Side-chain requirements of a minibinder against a passerine serine/threonine-protein kinase

The target is a serine/threonine-protein kinase from Passeriformes, or possibly one domain of it: ASLDRFSARLSTCSPSRPVPAVPPARAEKPPLEQLYREGPLLGSGGFGSVYSGTRLADGAPVRDGNGALVPLELALLWMVSRPGSRGVVRLLDWFEVPEGFALVMERPERCQDLWYFLDERQFLMEPVARGLFRQVLEAVRHCSSCGVLHRDIKAENVLVDLATGEAKLIDFGCGTILQDTFYTQMSGTPEYSPPEWILFGCYHGQPATIWSLGILLYELVCGHLPFHTKEDIVRGQLCFPARVSQECQHLIRWCLCMDPTDRPSLEDLFEHSWLQEPCLAQETAEMDPCAQ

The starting design is a minibinder of 82 residues: MSRRRYTSREFLEIIERASRYFARNAERFSEEELREWRKDAFRIMRELWEVRDDAAAKRIAEDQLKGLYRAILLERYARRRR

Predicted complex (target, then binder):
């Protein structure tokens, strides 16, 4: 079979590719504490700490990511904020601090990441999942148009505004400059990793992103991840509850094609019949159990 | 139909031969042939992952096939730049 065809084809070669975009120039400005008031901690982990905050000039709510160690994350956030998109957290300001960088980003007053949103509901009905997923797709398209590859698309990295139903892509800490050639390093989330990474230690940015979007959509409508181990990912077997429509199943299976070149483009996703149905983005705000 | 199970040594032998042949002939392959080489490399790697025999030979075969896969990707990319 495959080995016989290989017997007719023997040897290797050739190089690739371009320099990443330069990071933005530093700006001189007053210290962070003169412009912003820091509030309670919102979260912490290997990425550093994220605090609630308030801009002193006008009282606007912000989030403050202290301890950002990688200048690349700052550059990526700046690139996707010029121009900005409603679907991507906007970098408002940044500061050099002794431990690295402090990044100031917009914050919805009432927000929750999509992982917790999903956990409270077990799974999402398709009209709700569609509204959120479409917004994530728009965010990914925006990132790509800005030359940015996020590399860690997952429920934990989508912030939901509970008042409006708006979704925002967050956490560019695993991201990189989008390039035409393949990548040989990955730092995202193992359960969202594509089979070409597992098998060959390389991937192209767009097909790998489409794979992670397929994982995300499956999780939203099924309530759990489709794959837990490297072996699961390489085997690629999917099971769906009966309640998941055939159109949704088709979209997920297409995103999760084993061969990365068989996966849809981002534009193919926007044109898919499942995404042509009405969305219920505003109903996601009304589904908040804490909103009375 | 009965499935044939190749050993890690059999995979290694074929992958080494394929790698040498590809290097000598890379410029001559059509875009369609390069696509088929990539698809075959992917299928072969999935099959090799299932083999549970000679771990050293398996590791060498895997490494060689990774090299071939990357060479195929680089050749296709170089053509698109022209």
């Amino acid at each position: 079979a495959s080995l016989d065809r290989f017997s007719a084809r023997l040897s290797t070669c050739s190089p690739s590719r371009p320099v990443p975009a330069v990071p933005p120039a530093r700006a001189e400005k007053p210290p962070l504490e003169q412009l912003y008031r820091e509030g309670p901690l919102l979260g912490s982990g290997g990425f550093g700490s994220v605090y609630s905050g308030t801009r002193l000039a006008d009282g606007a709510p912000v989030r403050d990511g202290n301890g950002a160690l990688v200048p690349l994350e700052l550059a990526l956030l700046w690139m996707v904020s010029r121009p900005g998109s409603r679907g991507v957290v906007r970098l408002l300001d940044w500061f050099e601090v002794p431990e690295g960088f402090a990044l100031v980003m917009e914050r919805p007053e009432r927000c929750q990441d999509l992982w917790y949103f999903l956990d409270e509901r077990q799974f999402l009905m398709e009209p709700v999942a569609r509204g959120l997923f479409r917004q994530v797709l728009e965010a990914v398209r925006h990132c790509s148009s800005c030359g940015v590859l996020h590399r860690d698309i997952k429920a934990e990295n989508v912030l939901v505004d509970l008042a409006t139903g708006e979704a925002k892509l967050i956490d560019f800490g695993c991201g990189t400059i989008l390039q035409d050639t393949f990548y040989t390093q990955m730092s995202g989330t193992p359960e969202y990793s594509p089979p070409e990474w597992i098998l060959f230690g390389c991937y192209h940015g767009q097909p790998a992103t489409i794979w992670s979007l397929g994982i995300l959509l499956y999780e939203l409508v099924c309530g759990h991840l489709p794959f837990h181990t490297k072996e699961d990912i390489v085997r690629g077997q999917l099971c769906f509850p009966a309640r998941v429509s055939q159109e949704c199943q088709h979209l997920i299976r297409w995103c999760l094609c084993m061969d990365p070149t068989d996966r849809p483009s981002l534009e193919d996703l926007f044109e898919h019949s499942w995404l042509q149905e009405p969305c219920l983005a505003q109903e996601t705000a009304e589904m908040d159990p804490c909103a009375q | 139909m009965s499935r044939r199970r190749y050993t890690s040594r059999e995979f290694l032998e074929i992958i080494e031969r394929a790698s040498r042949y590809f290097a000598r002939n890379a410029e001559r392959f059509s875009e369609e042939e390069l696509r088929e080489w990539r698809k075959d490399a992917f299928r072969i790697m999935r099959e090799l992952w299932e083999v549970r025999d000679d771990a050293a030979a398996k590791r060498i075969a895997e490494d060689q096939l990774k090299g071939l896969y990357r060479a195929i990707l680089l050749e296709r990319y170089a053509r698109r730049r022209r």

The site centres on the target's Ile198, Leu199 and Phe200, a hydrophobic stretch of helix. Binder helix 2 covers this patch and reaches the target's Val234, Met258 and Asp259. Binder helix 3 also meets Phe200 and runs along the target loops bearing Cys202, His204, Thr181 and Phe182. All structures are predicted, and every outcome is computed from their interfaces rather than measured. Each mutant is made from, and compared with, the best design so far, called the working design. Edits always refer to binder positions.

1. The R17V/L74Q mutant is predicted to bind the target less avidly than the starting design. Position 17, in helix 1, makes no lasting contact as arginine or valine. In helix 3, Gln74 meets the target's Phe182 as leucine did, though the binder shifts. An amide may suit that ring less well, but the valine could equally be responsible.

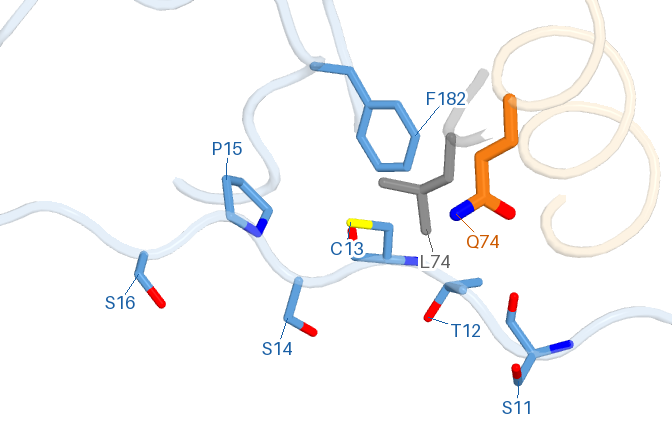
L74Q near the target's Phe182 and Ser11 to Ser16, with the old side chain gray, the new one orange and target residues blue. These views use one predicted model apiece and draw its polar contacts as dashes; the description keeps to bonds found in a majority of the models.

2. When R17L and F42M are modelled, the complex is destabilized. Position 17 again lacks a steady partner. In helix 2, Phe42 lies against the target's Pro195, Glu196, Leu199, Phe200 and Met258, and methionine gives up Pro195 and Leu199. The reduced coverage may explain the loss, although the binder moves and its Arg46 now rests on the target's Val234.

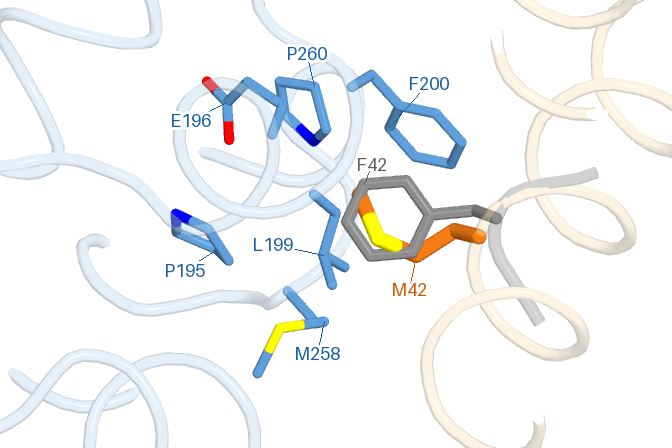
F42M among the target's Pro195, Glu196, Leu199, Phe200 and Met258.

3. With A41T and F42I, the binder is predicted to outperform the working design. Ala41 only grazes the target's Phe200, whereas Thr41 sits against it. Ile42 touches the target's Phe200 and Asp259, a narrower footprint than that of Phe42, so coverage alone cannot be what matters here. The two β-branched side chains may fit better around Phe200, though neither can be credited separately. Both edits are carried forward.

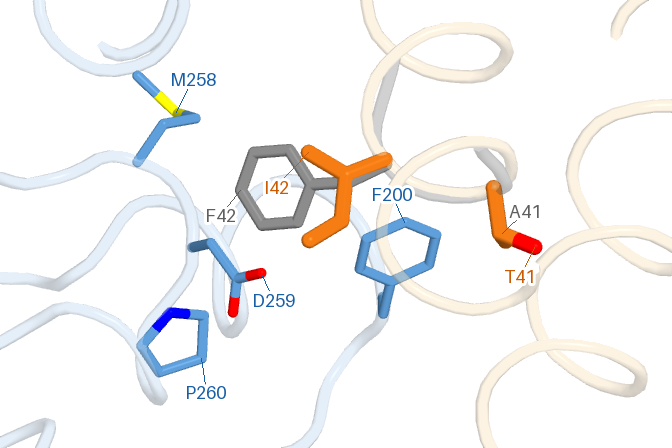
F42I and A41T by the target's Phe200 and Met258 to Pro260, with the old binder laid onto the new pose.

4. Against the working design, predicted binding for A71L/L73R is far weaker. In helix 3, Ala71 brushes the target's Leu10, and Leu73 lies against its Phe182 and His204. The mutant cannot be placed reliably, so its contacts are unknown. A charge may be unwelcome beside those rings, or Leu71 may crowd its surroundings.

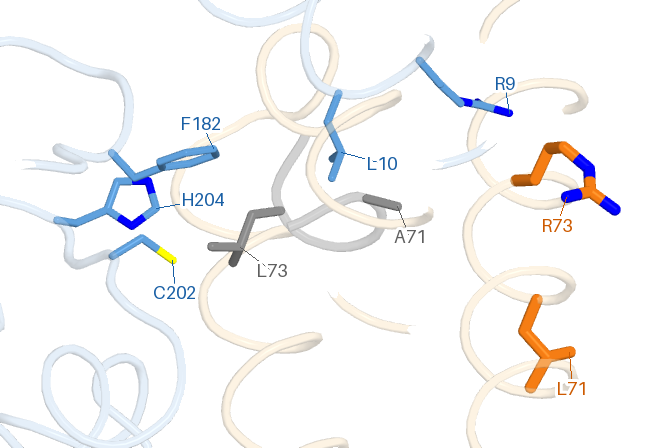
L73R and A71L, laid onto the earlier pose, near the target's Leu10, Phe182 and His204.

5. The model suggests that W49V with Q64K leaves affinity much lower than before. Trp49, in helix 2, spans the target's Ile198, Leu199, Lys230, Glu231 and Val234, while Gln64, in helix 3, has no steady partner. No dependable arrangement emerges for the mutant. Valine is probably too small to replace the indole, although Lys64 may add to the damage.

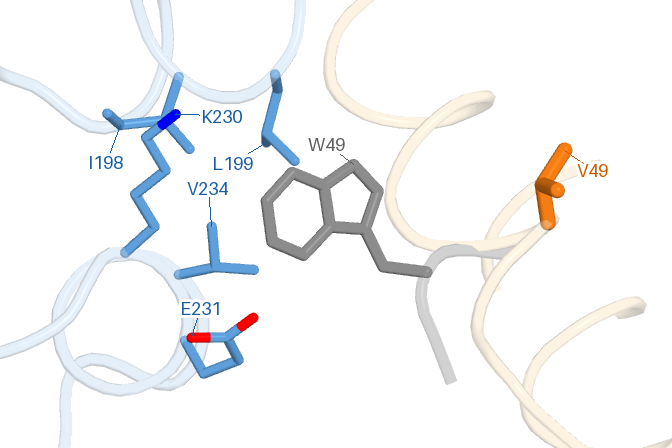
W49V, laid onto the earlier pose, among the target's Ile198, Leu199, Lys230, Glu231 and Val234.

6. The R20N/A23L mutant is expected to bind about as well as the working design. Both positions are in helix 1, and position 20 makes no lasting contact either way. Ala23 skims the target's Phe6, while Leu23 leans on its Arg9. This contact outside the main site brings no evident benefit, and the edits are dropped.

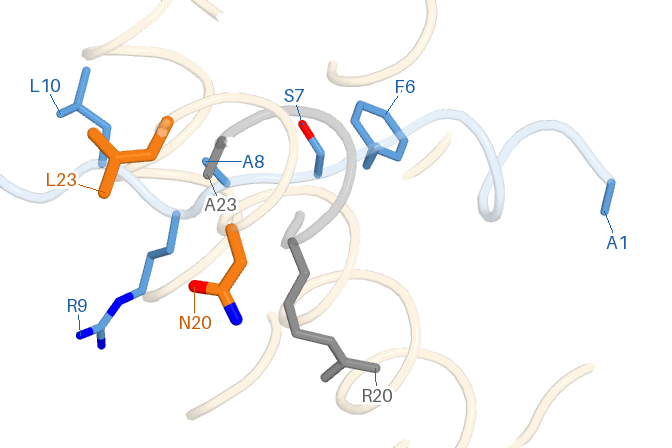
A23L and R20N near the target's Phe6 to Leu10.

7. When Y21E and R81K are modelled, the complex is stabilized. Neither position 21 in helix 1 nor position 81 in helix 3 steadily touches the target, before or after. The binder shifts, and its Arg70 loses a hydrogen bond to the target's Phe200 backbone. The contacts do not explain the gain. Both edits join A41T and F42I in the working design.

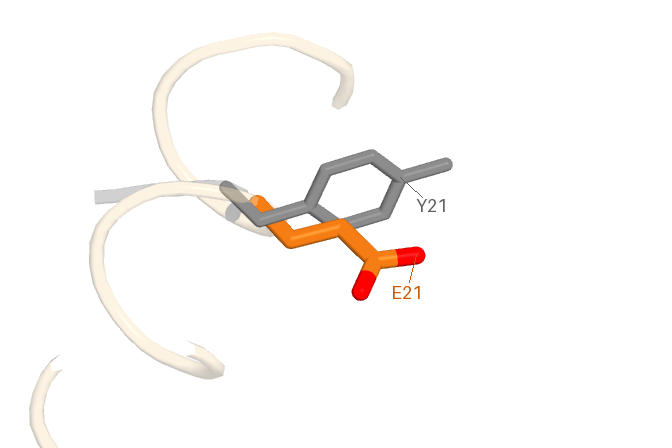
Y21E, with no target residue close enough to be drawn.

8. With L65F and L74E, the binder is expected to perform like the working design, which stays unchanged. Position 65, in helix 3, only grazes the target's Phe200 with either side chain, and Glu74 keeps the contact with its Phe182. Position 74 therefore seems not to require a hydrophobic residue. The binder moves and regains the Arg70 hydrogen bond, without net benefit.

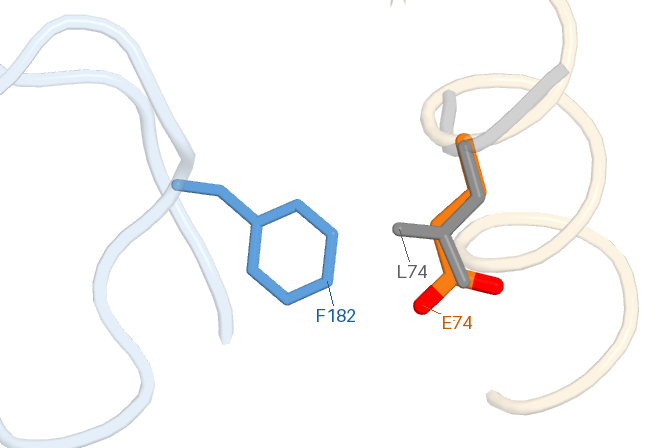
L74E beside the target's Phe182.

9. Relative to the working design, K39G/L74Q gives weaker predicted binding. Lys39, in helix 2, forms salt bridges with the target's Asp259 and Asp262, whereas glycine scarcely reaches Asp259. Gln74 still meets the target's Phe182, and the Arg70 bond returns as the binder shifts. Lost charge pairing and glycine's poor helix propensity are plausible causes, though L74Q has now appeared in two mutants predicted to be weaker.

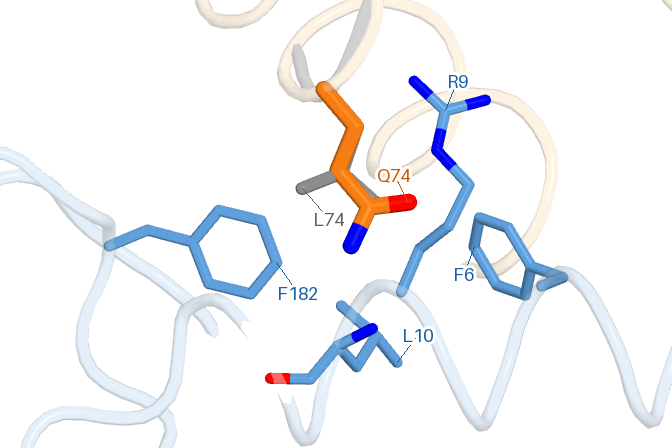
L74Q near the target's Phe6, Arg9, Leu10 and Phe182, with the old binder laid onto the new pose.

10. The model suggests that R38N with K39R leaves affinity far lower. Arg38, in helix 2, forms a salt bridge with the target's Asp259 and both touches and hydrogen-bonds to its Thr261. The short, neutral Asn38 does none of this. Because Arg39 preserves both of lysine's salt bridges and the shifted binder recovers the Arg70 bond, the loss of Arg38 is the likelier cause.

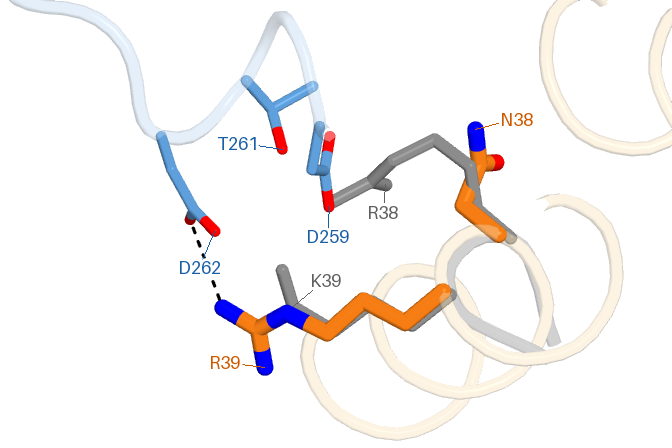
K39R and R38N facing the target's Asp259, Thr261 and Asp262.

11. The R35N/L65K mutant is predicted to bind much less avidly than the working design. Arg35, in helix 2, has only a glancing contact with the target's Asp262, as does Leu65 with its Phe200. The mutant's placement is uncertain, and such light contacts hardly explain the drop. Lysine may disturb the binder's own packing or bring charge too near the hydrophobic patch.

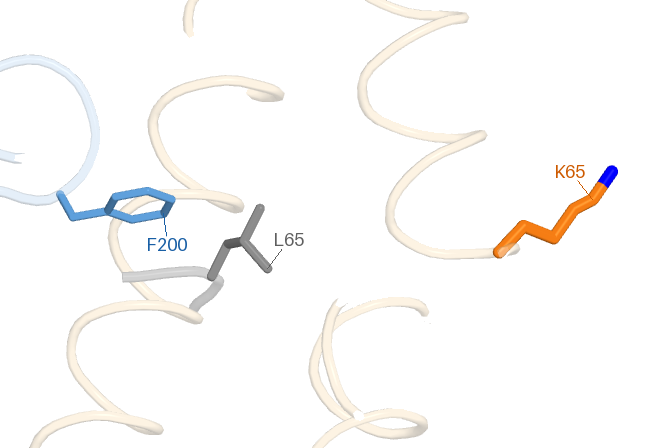
L65K, laid onto the earlier pose, beside the target's Phe200.

12. When K39T and M45W are modelled, the complex is greatly destabilized. Lys39 pairs with the two target aspartates, and Met45, in helix 2, lies over the target's Leu199 and Phe200. No trustworthy structure shows the new contacts. Threonine cannot form salt bridges, and a rigid indole may not fit where flexible methionine does, so both edits could contribute.

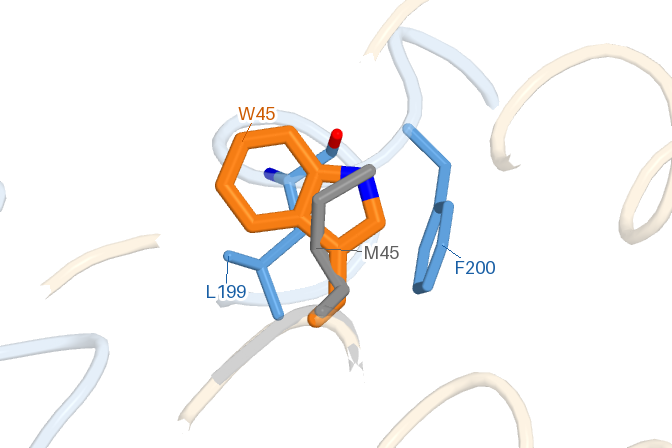
M45W, laid onto the earlier pose, by the target's Leu199 and Phe200.

13. With R38Q and W49V, the binder is predicted to underperform the working design. Gln38 hydrogen-bonds to the target's Asp259 but loses the salt bridge and the hold on Thr261. Of tryptophan's broad footprint, Val49 retains only a faint touch on the target's Leu199. The binder shifts and regains the Arg70 bond. The loss is milder than in mutant 5, hinting that Q64K contributes there.

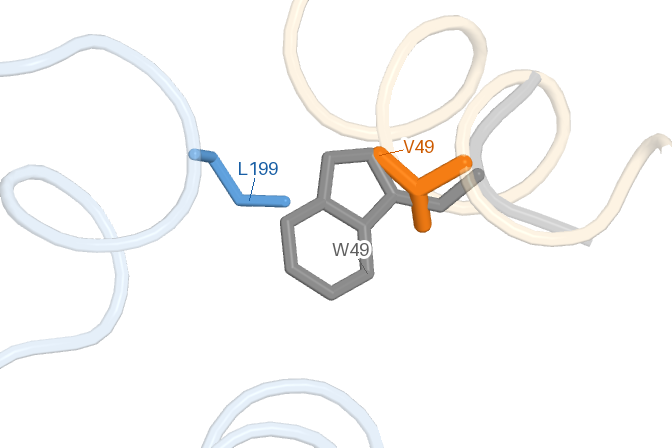
W49V near the target's Leu199, with the old binder laid onto the new pose.

14. Compared with the working design, computed binding for I42V/R46H is much weaker. Val42 keeps the target's Phe200 but loses Asp259. Arg46 hydrogen-bonds to the target backbone at Val234 and Arg235 and rests against Val234 and Met258, whereas the shorter His46 merely touches Leu199 and Val234. The displaced binder recovers the Arg70 bond, but its Lys39 no longer pairs with Asp259. The lost polar anchors probably account for much of the decline.

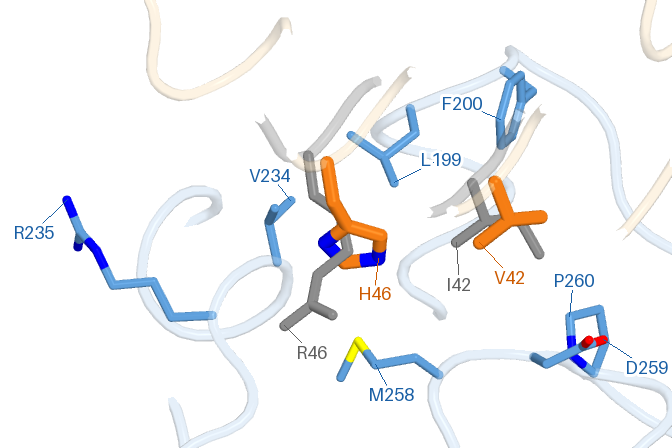
R46H and I42V among the target's Leu199, Phe200, Val234, Arg235, Met258 and Asp259.

15. The model suggests that L73F with L74V leaves affinity where it was. Phe73 keeps leucine's contacts with the target's Phe182 and His204, while Val74 lets go of Phe182. As the binder shifts, Arg70 regains its bond and meets the target's Cys202, and the binder's Tyr77 hydrogen-bonds to the Phe182 backbone. Gains and losses may cancel, and the edits are not kept.

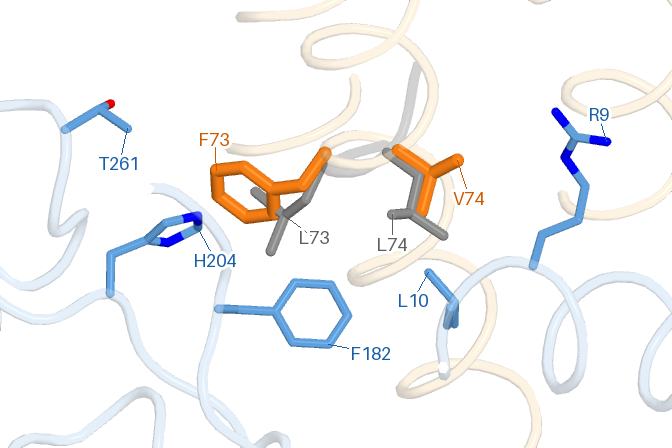
L73F and L74V near the target's Phe182, His204 and Thr261, with the old binder laid onto the new pose.

16. The L73F/Y77P mutant is predicted to bind less avidly than the working design. Phe73 holds the target's Phe182 and His204 and adds Thr261, and the repositioned binder's Arg35 pairs with the target's Asp262. Pro77, however, loses tyrosine's contact with the target's Thr181 and may distort helix 3. Since mutant 15 tolerates L73F, proline is the likelier cause.

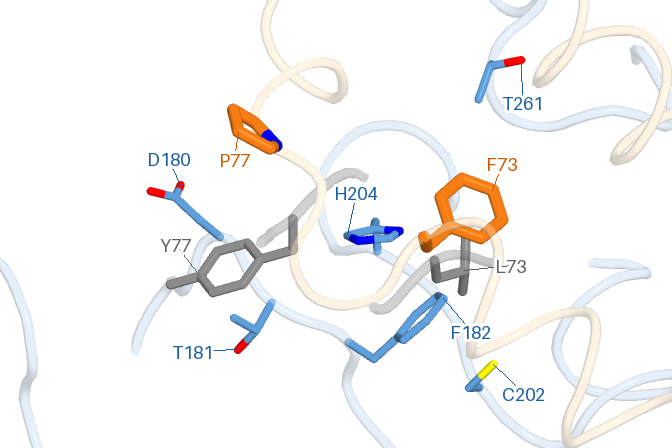
L73F and Y77P near the target's Thr181, Phe182, His204 and Thr261.

The best design is mutant 7, which carries Y21E, A41T, F42I and R81K and is predicted to bind far better than the start, with a confidently modelled interface: MSRRRYTSREFLEIIERASREFARNAERFSEEELREWRKDTIRIMRELWEVRDDAAAKRIAEDQLKGLYRAILLERYARRKR

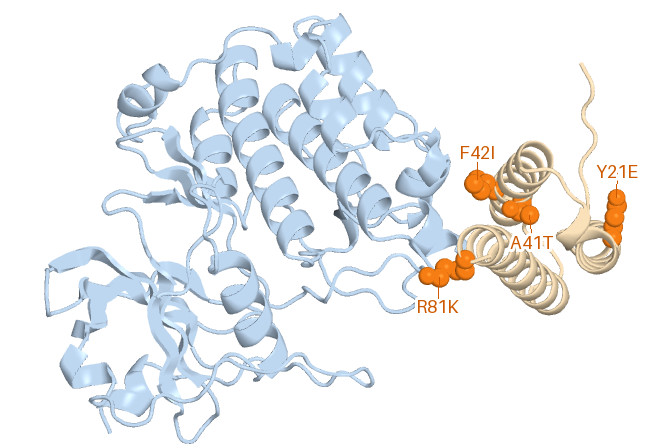
The final complex, with the target pale blue, the binder pale orange and side chains that differ from the start as orange spheres.

The predictions favor a binder that covers the target's hydrophobic patch with Ile42 (introduced together with Thr41), a flexible Met45 and a large aromatic Trp49, supported by Lys66 and Tyr69. Around this centre they favor long, basic side chains: Arg38 and Lys39 at the target's acidic Asp259 and Asp262 patch, and Arg46 on its Val234 and Arg235 backbone. The binder's Glu50 also pairs with Arg235, though it is untested. Against the target's Phe182, binder position 73 appears to prefer leucine or phenylalanine, while position 74 is more permissive. Because all edits come in pairs, these assignments remain inferences. The predictions disfavor shortening or neutralizing the basic anchors, shrinking Trp49, enlarging Met45, placing positive charge at 65 or 73, and introducing glycine or proline into the contacting helices.